Q: One exposed lysine carries the biotin in the biotin carboxyl carrier protein of bacterial acetyl-CoA carboxylase. That protein is our target, and the binder is a nanobody.

Target: MVVPEDEAAQNASLIKSPMVGTFYRSPTPDAPPFIQVGSIVQPDTIVCILEAMKVMNEIKAGLHGKVTEILAENASPVEFGQPLFRLGPV

Starting nanobody: QVQLVESGGGLVQAGGSLRLACIASGRTENILVMAWFRQAPGKEREFVAAILWGSGGSYYGESVKGRFTISRDNAKNTVYLQMNRLKPEDTAVYFCAAVVRRGDSPHPSGIPTFWGQGTQVTVSS

In silico complex, binder last:
């Protein structure tokens, strides 16, 4: 049986934006990113910053997993619920 | 405009400690992040540490984690870098940087980074 990839599992393993803001992968433009593809995250791991109204909001992964894809572009706007990172099995 | 002035650099023996300071002046009300970078002769600039101005969350480069501590005094618009167990490899010009929100848009392209002039740290063996 040829089984397509499990799309539901992929969607369930997303880190989504909890707010409207500007997405940053690092604390400063020239600093290394908080995480990258291949990084192992825990629920309390800081994965990005969302900046809104002069406030830098540290965003936690909220899940355990291995980052497989970065779904938002650095320094770009994101909406509530927008996928930011995809996680896979460790 | 934000102006950054570093101080506290100097010559220190390996294993020693040094504390750098960076004072921000000008339009400081919009500072979001303060950071330290360093550049050794013949090498590219390296991230050292950053602190989020609001929350105080601190972040470190791998080469300094466990030895350096970044801290802030928001009332004085000052960030500090406490450098312990210094090694000759820590010899560099240390630069303070500030990320400042400009404008009122929640979507600012290229939040500017302002830089200080740098302060020399030399660690002798």
């Amino acid at each position: 049986m040829v089984v397509p990839e499990d799309e539901a599992a992929q969607n369930a393993s997303l880190i989504k934006s909890p707010m409207v803001g500007t997405f940053y992968r690092s604390p400063t433009p020239d600093a290394p990113p908080f995480i990258q593809v291949g990084s192992i995250v825990q629920p309390d791991t800081i994965v990005c910053i969302l900046e809104a109204m002069k406030v830098m909001n540290e965003i936690k992964a909220g899940l355990h997993g291995k980052v497989t894809e970065i779904l938002a572009e650095n320094a770009s706007p994101v909406e509530f619920g927008q996928p930011l990172f995809r996680l896979g099995p460790v | 405009q934000v102006q950054l002035v570093e101080s506290g650099g100097g010559l220190v023996q390996a294993g020693g400690s040094l504390r750098l300071a960076c004072i921000a002046s000008g339009r400081t009300e919009n500072i979001l992040v303060m950071a330290w970078f360093r550049q050794a002769p013949g090498k590219e600039r390296e991230f050292v540490a950053a602190i989020l101005w609001g929350s105080g969350g601190s972040y470190y480069g791998e080469s300094v984690k466990g030895r350096f501590t970044i801290s802030r005094d928001n009332a004085k618009n000052t960030v500090y870098l406490q450098m312990n167990r210094l090694k000759p490899e820590d010899t560099a010009v240390y630069f303070c940087a500030a990320v400042v929100r400009r404008g009122d848009s929640p979507h600012p392209s290229g939040i500017p980074t302002f830089w200080g002039q740098g302060t020399q740290v030399t660690v002798s063996s």

Where do they meet?

A: On strands and loops beside that lysine, target K54, numbering each chain sequentially. The nanobody's CDR loops reach target Y24, P27, I49, M56 and E58, while its framework meets target D30 through P32. Every structure and binding outcome here is computed, not measured.

Q: The first mutant is G57→N/Y59→G, in CDR2. G57 grazes target E58, while Y59 rests against target P27 and F34 and hydrogen-bonds to E58. What happens?

A: Predicted binding is greatly reduced, and no reliable pose emerges. Losing both ring and hydroxyl at 59 is the likely cost, though N57 may contribute.

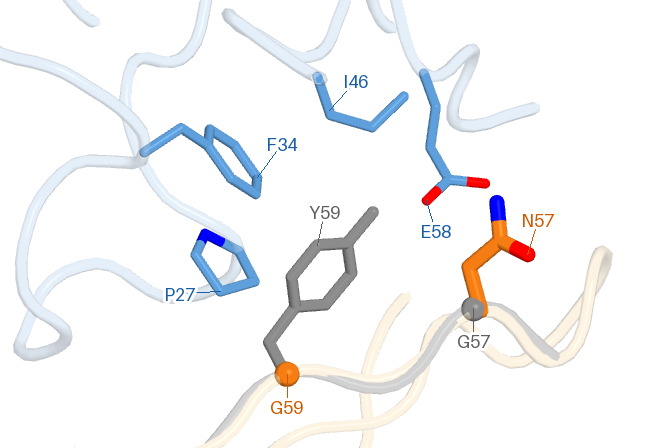
G57→N/Y59→G near target P27, F34 and E58, with old side chains gray, new ones orange and target residues blue. In every panel, a dashed line is a polar contact in that particular model; the text goes by what most predictions agree on, which may be fewer bonds.

Q: What about L52→T/Y59→V? L52, also in CDR2, lies against target I49 and E58.

A: It ranks far worse than the start, with no dependable placement. Both replacements are shorter and probably leave gaps.

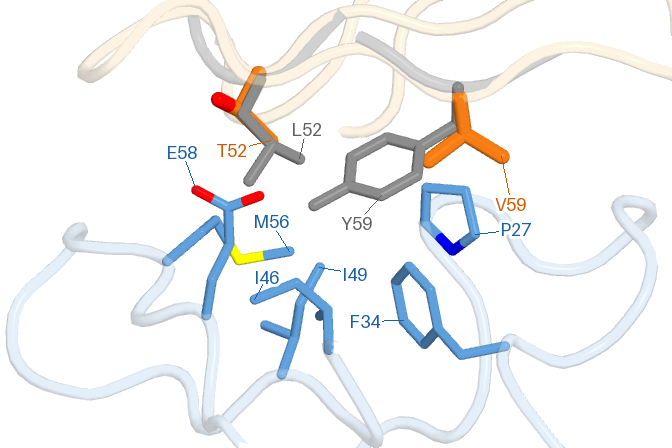
L52→T/Y59→V with target P27, F34, I49 and E58.

Q: And L52→A/Y59→P, at those same contacts?

A: Predicted binding is much weaker, and the pose is unresolved. Alanine offers little surface, and proline may distort the backbone.

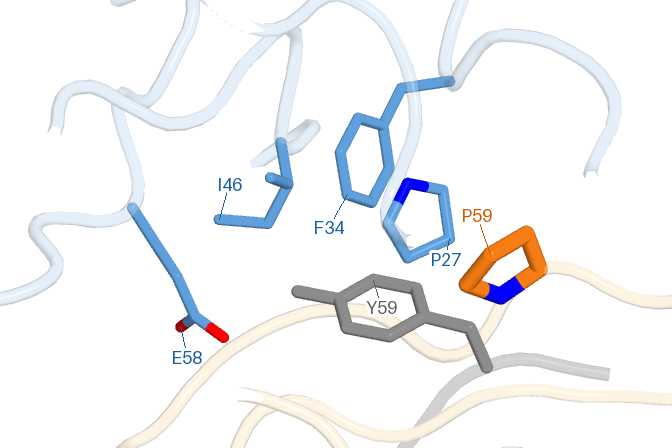
Y59→P with target P27, F34 and E58.

Q: In CDR3, H107 brushes target A75 and S109 has no lasting contact. How does H107→P/S109→G fare?

A: Predicted binding is greatly improved, making this the best design so far. P107 has no stable contact, G109 skims target A75, and binder V33 gains target M56. Rigid proline and flexible glycine may together favor a better-fitting loop shape.

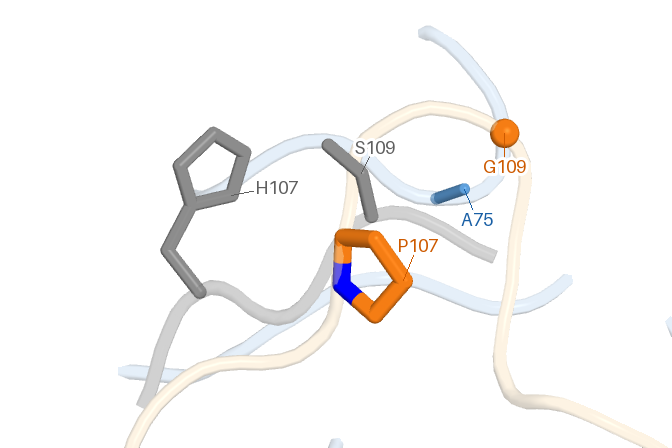
H107→P/S109→G with target A75.

Q: Building on that, what does L32→Q/R101→P/G103→K do? L32 in CDR1 touches target K54 and M56. In CDR3, R101 salt-bridges target E51 and lies along K54, which G103 grazes.

A: It scores far below the best design so far, without a trustworthy pose. It removes a hydrophobic contact and a salt bridge while adding positive charge near a lysine; any of these could matter.

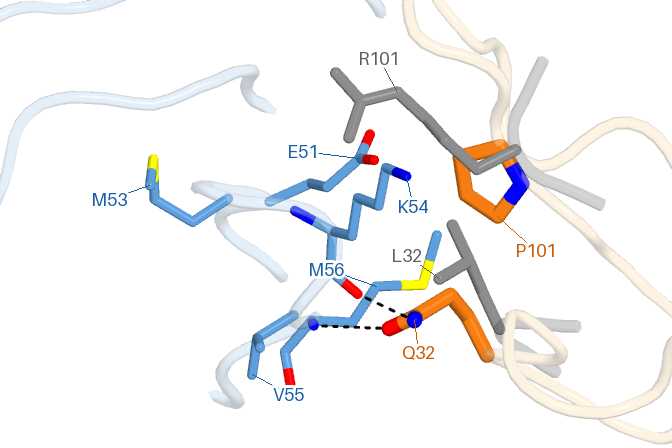
L32→Q/R101→P with target E51, K54 and M56.

Q: Take G57→R/G103→E/I111→Y. The glycines lightly touch target E58 and K54 respectively, and I111 in CDR3 sits against target Y24.

A: This ranks worse. R57 salt-bridges target E58, and Y111 keeps Y24 while hydrogen-bonding to E51. However, E103 finds no partner and binder S55 loses its hydrogen bond to E58. The new polar contacts may not repay that disruption.

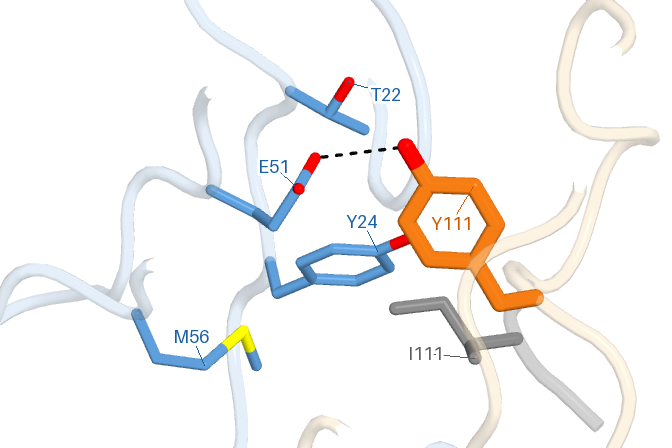
I111→Y with target Y24 and E51.

Q: R101→N/G109→D changes the arginine at target E51 and K54 and the glycine skimming A75. What follows?

A: Predicted binding is reduced. N101 still touches target K54 but offers E51 a neutral hydrogen bond in place of the salt bridge, and D109 has no regular contact. Lost charge pairing or a less flexible loop could explain it.

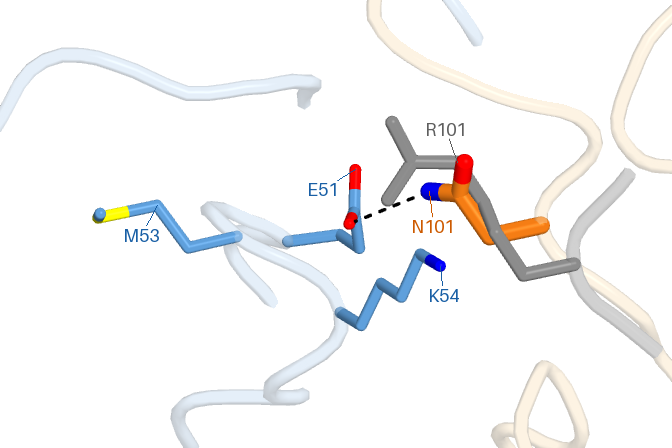
R101→N with target E51 and K54.

Q: What of V33→I/Y59→Q? V33 in CDR1 contacts target T28 and M56, and Y59 still spans P27, F34 and E58.

A: The mutant ranks far worse and has no convincing pose. Glutamine can hydrogen-bond but lacks a flat ring, and isoleucine may crowd its neighbors.

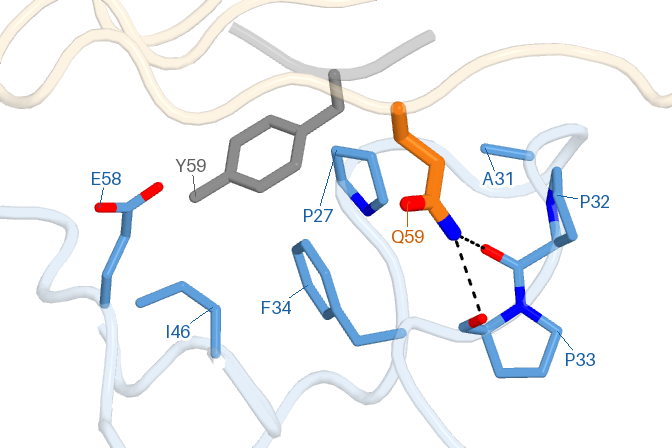
Y59→Q with target P27, F34 and E58.

Q: And L52→Q/R101→K, where the leucine meets target I49 and E58, and the arginine E51 and K54?

A: Predicted binding is far weaker, leaving the placement uncertain. Glutamine may suit hydrophobic I49 poorly, while lysine keeps the charge but lacks arginine's reach and forked tip.

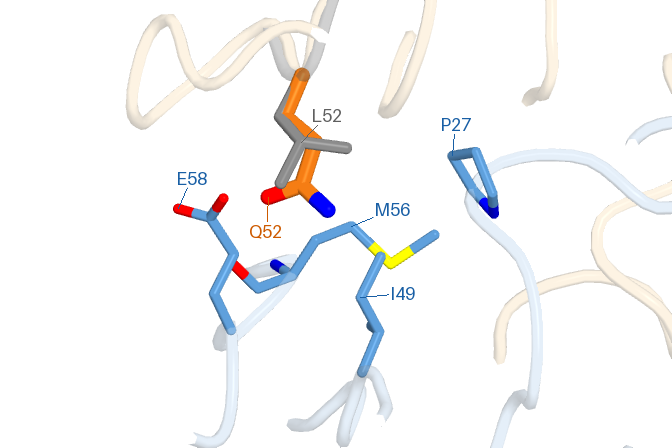
L52→Q with target I49, M56 and E58.

Q: A50 in CDR2 shares target P27 with Y59. How does A50→V/Y59→K do?

A: It scores far below the best design so far, with no credible pose. Lysine could in principle pair with target E58, but probably cannot replace the ring. Valine may also be too bulky.

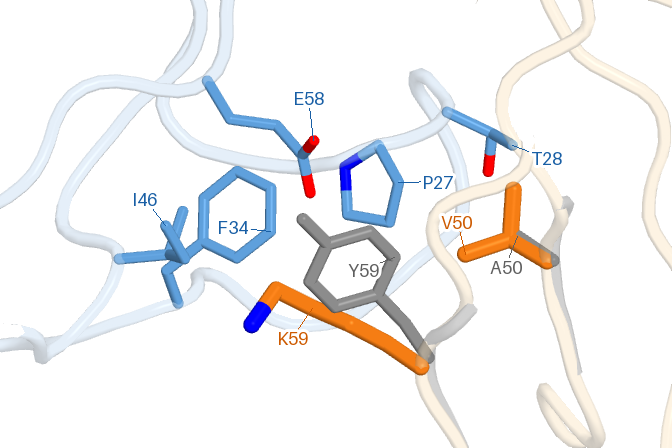
A50→V/Y59→K with target P27, F34 and E58.

Q: G54→N/R102→I/S105→R alters one CDR2 and two CDR3 residues, none in sustained contact with the target. What is predicted?

A: Stronger binding, so this becomes the best design so far. Binder N54 brushes target V55, and L52 gains target M56, while I102 and R105 stay clear. A small loop adjustment is plausible, but no single edit can take the credit.

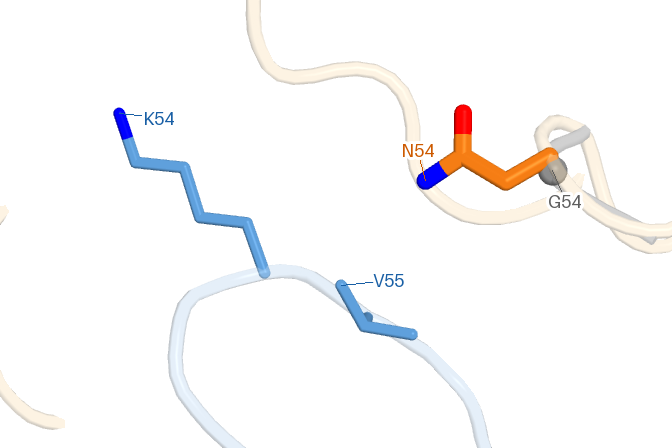
Binder G54→N with target K54 and V55.

Q: From there, consider P106→T/T113→H in CDR3. P106 grazes target T22 and Y24, and T113 grazes P29 and D30.

A: Predicted binding is sharply reduced. Neither new residue holds a contact, and binder N30 comes away from target K54. Such light contacts hardly explain the drop; proline may have been shaping the loop.

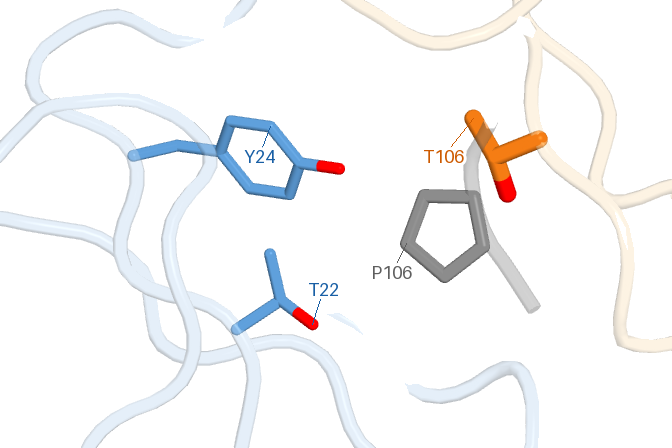
P106→T with target T22 and Y24.

Q: What happens with L32→P/Y59→E? L32 lies against target K54 and M56, and Y59 against P27, F34 and E58.

A: It ranks far worse, and no pose can be trusted. Glutamate would put like charge beside target E58, and proline may bend CDR1.

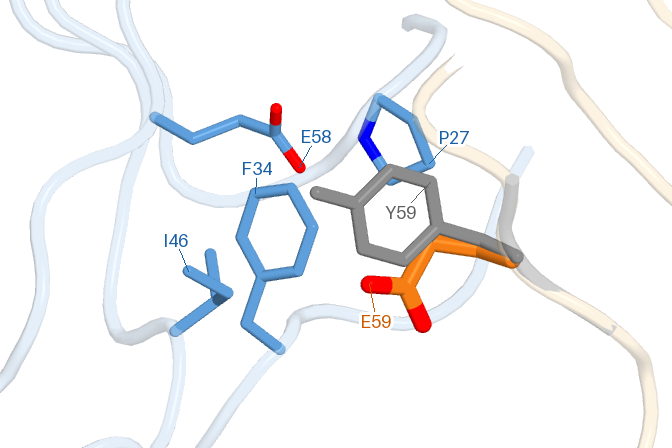
Y59→E with target P27, F34 and E58.

Q: And A35→G/L52→I? A35 in CDR1 just reaches target T28, and L52 now touches I49, M56 and E58.

A: Predicted binding is much weaker, with the pose in doubt. Isoleucine is also hydrophobic, so leucine's shape may matter, although glycine could instead be loosening the fold.

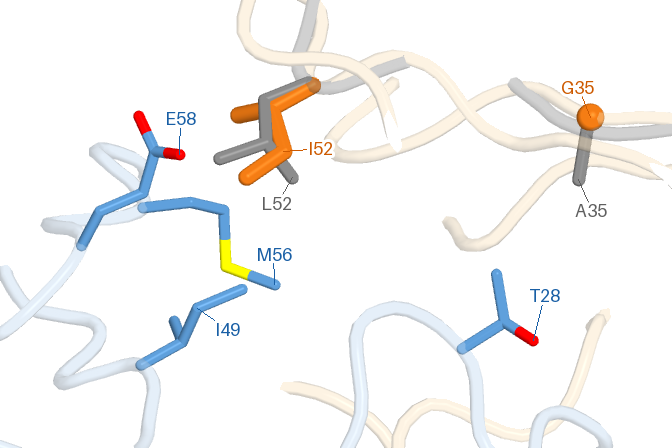
A35→G/L52→I with target T28, I49 and M56.

Q: L32→Y/Y59→S puts a ring at the contact with target K54 and M56 and takes one from P27, F34 and E58. How does it rank?

A: Far worse, without a settled pose. Serine's hydroxyl probably falls short of target E58, and tyrosine may be too large at 32.

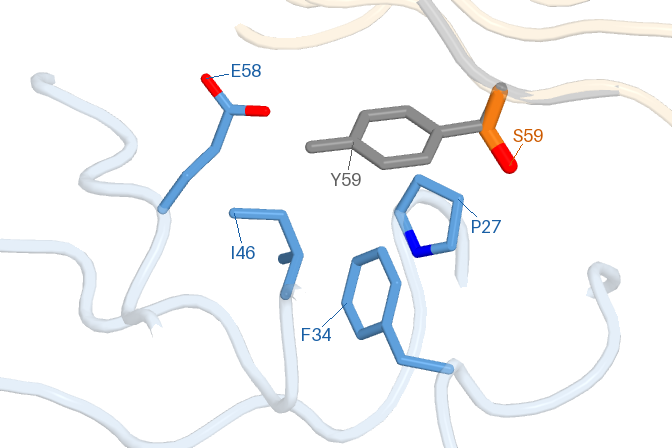
Y59→S with target P27, F34 and E58.

Q: What about V33→M/I111→R, where V33 touches target T28 and I111 touches Y24?

A: Predicted binding is greatly reduced. M33 shifts to target P27, and R111 leaves Y24 for P29. Binder F37 gains target T28, but binder V99 loses it and A50 loses target P27. The longer side chains seem to disturb a close fit.

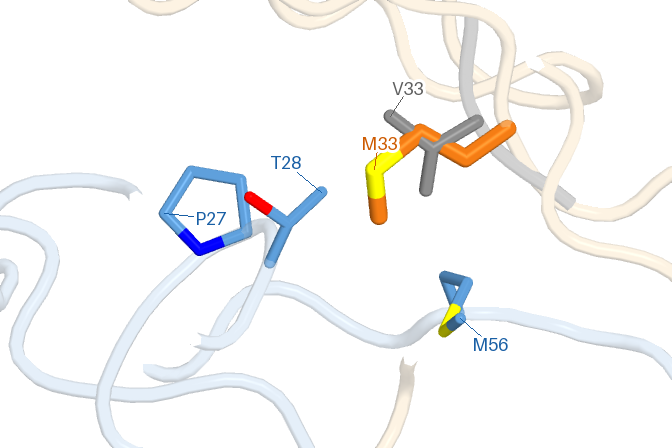
V33→M with target P27, T28 and M56.

Q: Neither E29 in CDR1 nor P112 in CDR3 keeps a target contact. What does E29→D/P112→D give?

A: It ranks better and becomes the best design so far. D29 skims target K54, D112 stays clear, and R101 gains a hydrogen bond to target Y24. Yet binder N30 loses target K54, V33 loosens from T28, and binder R27 brings like charge near K54. These mixed changes leave the gain largely unexplained.

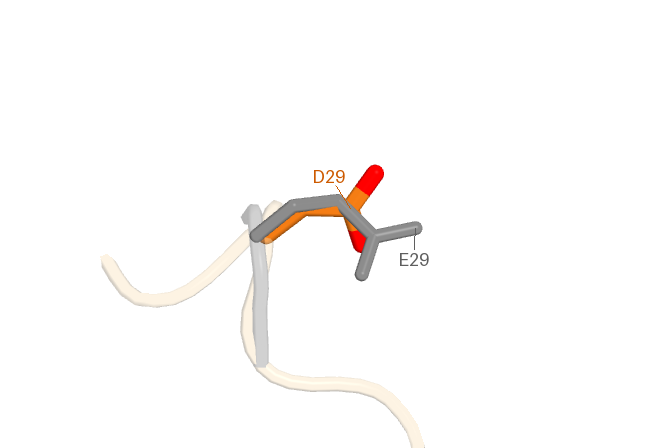
Binder E29→D, with no target residue close enough to draw.

Q: On that design, take V33→P/R101→L/T113→V. V33 brushes target P27, T28 and M56; R101 engages Y24, E51 and K54; T113 grazes P29 and D30.

A: The mutant scores far below it. P33 contacts target T28 and M56, L101 contacts E51 and K54, V113 contacts P29, and binder P107 gains target T22. But arginine's salt bridge and hydrogen bond vanish, L52 loses target M56, and I111 loses Y24. The added nonpolar contact apparently cannot compensate.

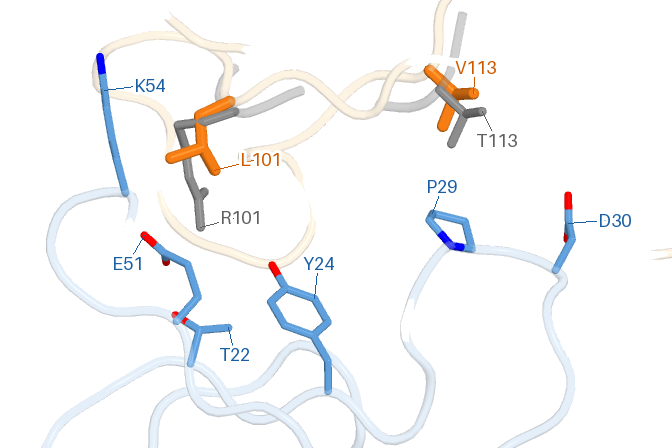
R101→L/T113→V with target Y24, P29, E51 and K54.

Q: And N54→G/P107→L? Binder N54 lightly touches target V55 and M56, and P107 grazes T22.

A: Predicted binding is essentially unchanged, so neither edit is kept. Both positions lose contact, V33 gains target M56, and R101 loses its hydrogen bond to Y24. This suggests that neither N54 nor P107 is indispensable here.

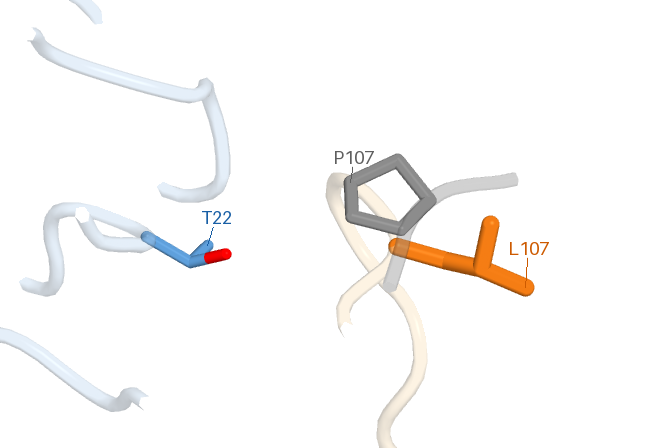
P107→L with target T22.

Q: Which design is best overall?

A: The one carrying E29→D/G54→N/R102→I/S105→R/H107→P/S109→G/P112→D. It ranks far better than the start, with a confidently modelled interface.

Final nanobody: QVQLVESGGGLVQAGGSLRLACIASGRTDNILVMAWFRQAPGKEREFVAAILWNSGGSYYGESVKGRFTISRDNAKNTVYLQMNRLKPEDTAVYFCAAVVRIGDRPPPGGIDTFWGQGTQVTVSS

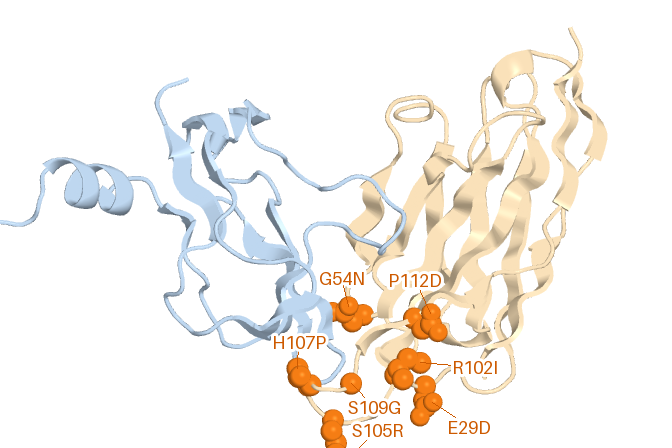
The final complex, target pale blue and binder pale orange, with side chains that differ from the start as orange spheres.

Q: What does this target want from a binder?

A: The predictions favor tyrosine at binder 59, with its ring against target P27 and F34 and its hydroxyl at E58. They favor leucines at 52 and 32, covering target I49, M56 and K54, and arginine at 101, linking target E51 and Y24. Compact nonpolar A50, V99 and I111 fit against target P27, T28, P29 and Y24. Binder S55 hydrogen-bonds to target E58, while framework F37, R45, F47 and W115 hold the target's D30 loop, R45 through a salt bridge.

The predictions argue against replacing Y59, L52, L32 or R101, even conservatively where that is tried, and against lengthening V33 or I111. Edits always come in groups, so each position's role remains an inference. Every predicted gain comes from loop residues with little or no direct contact, which favors keeping the central contacts and tuning the loops around them.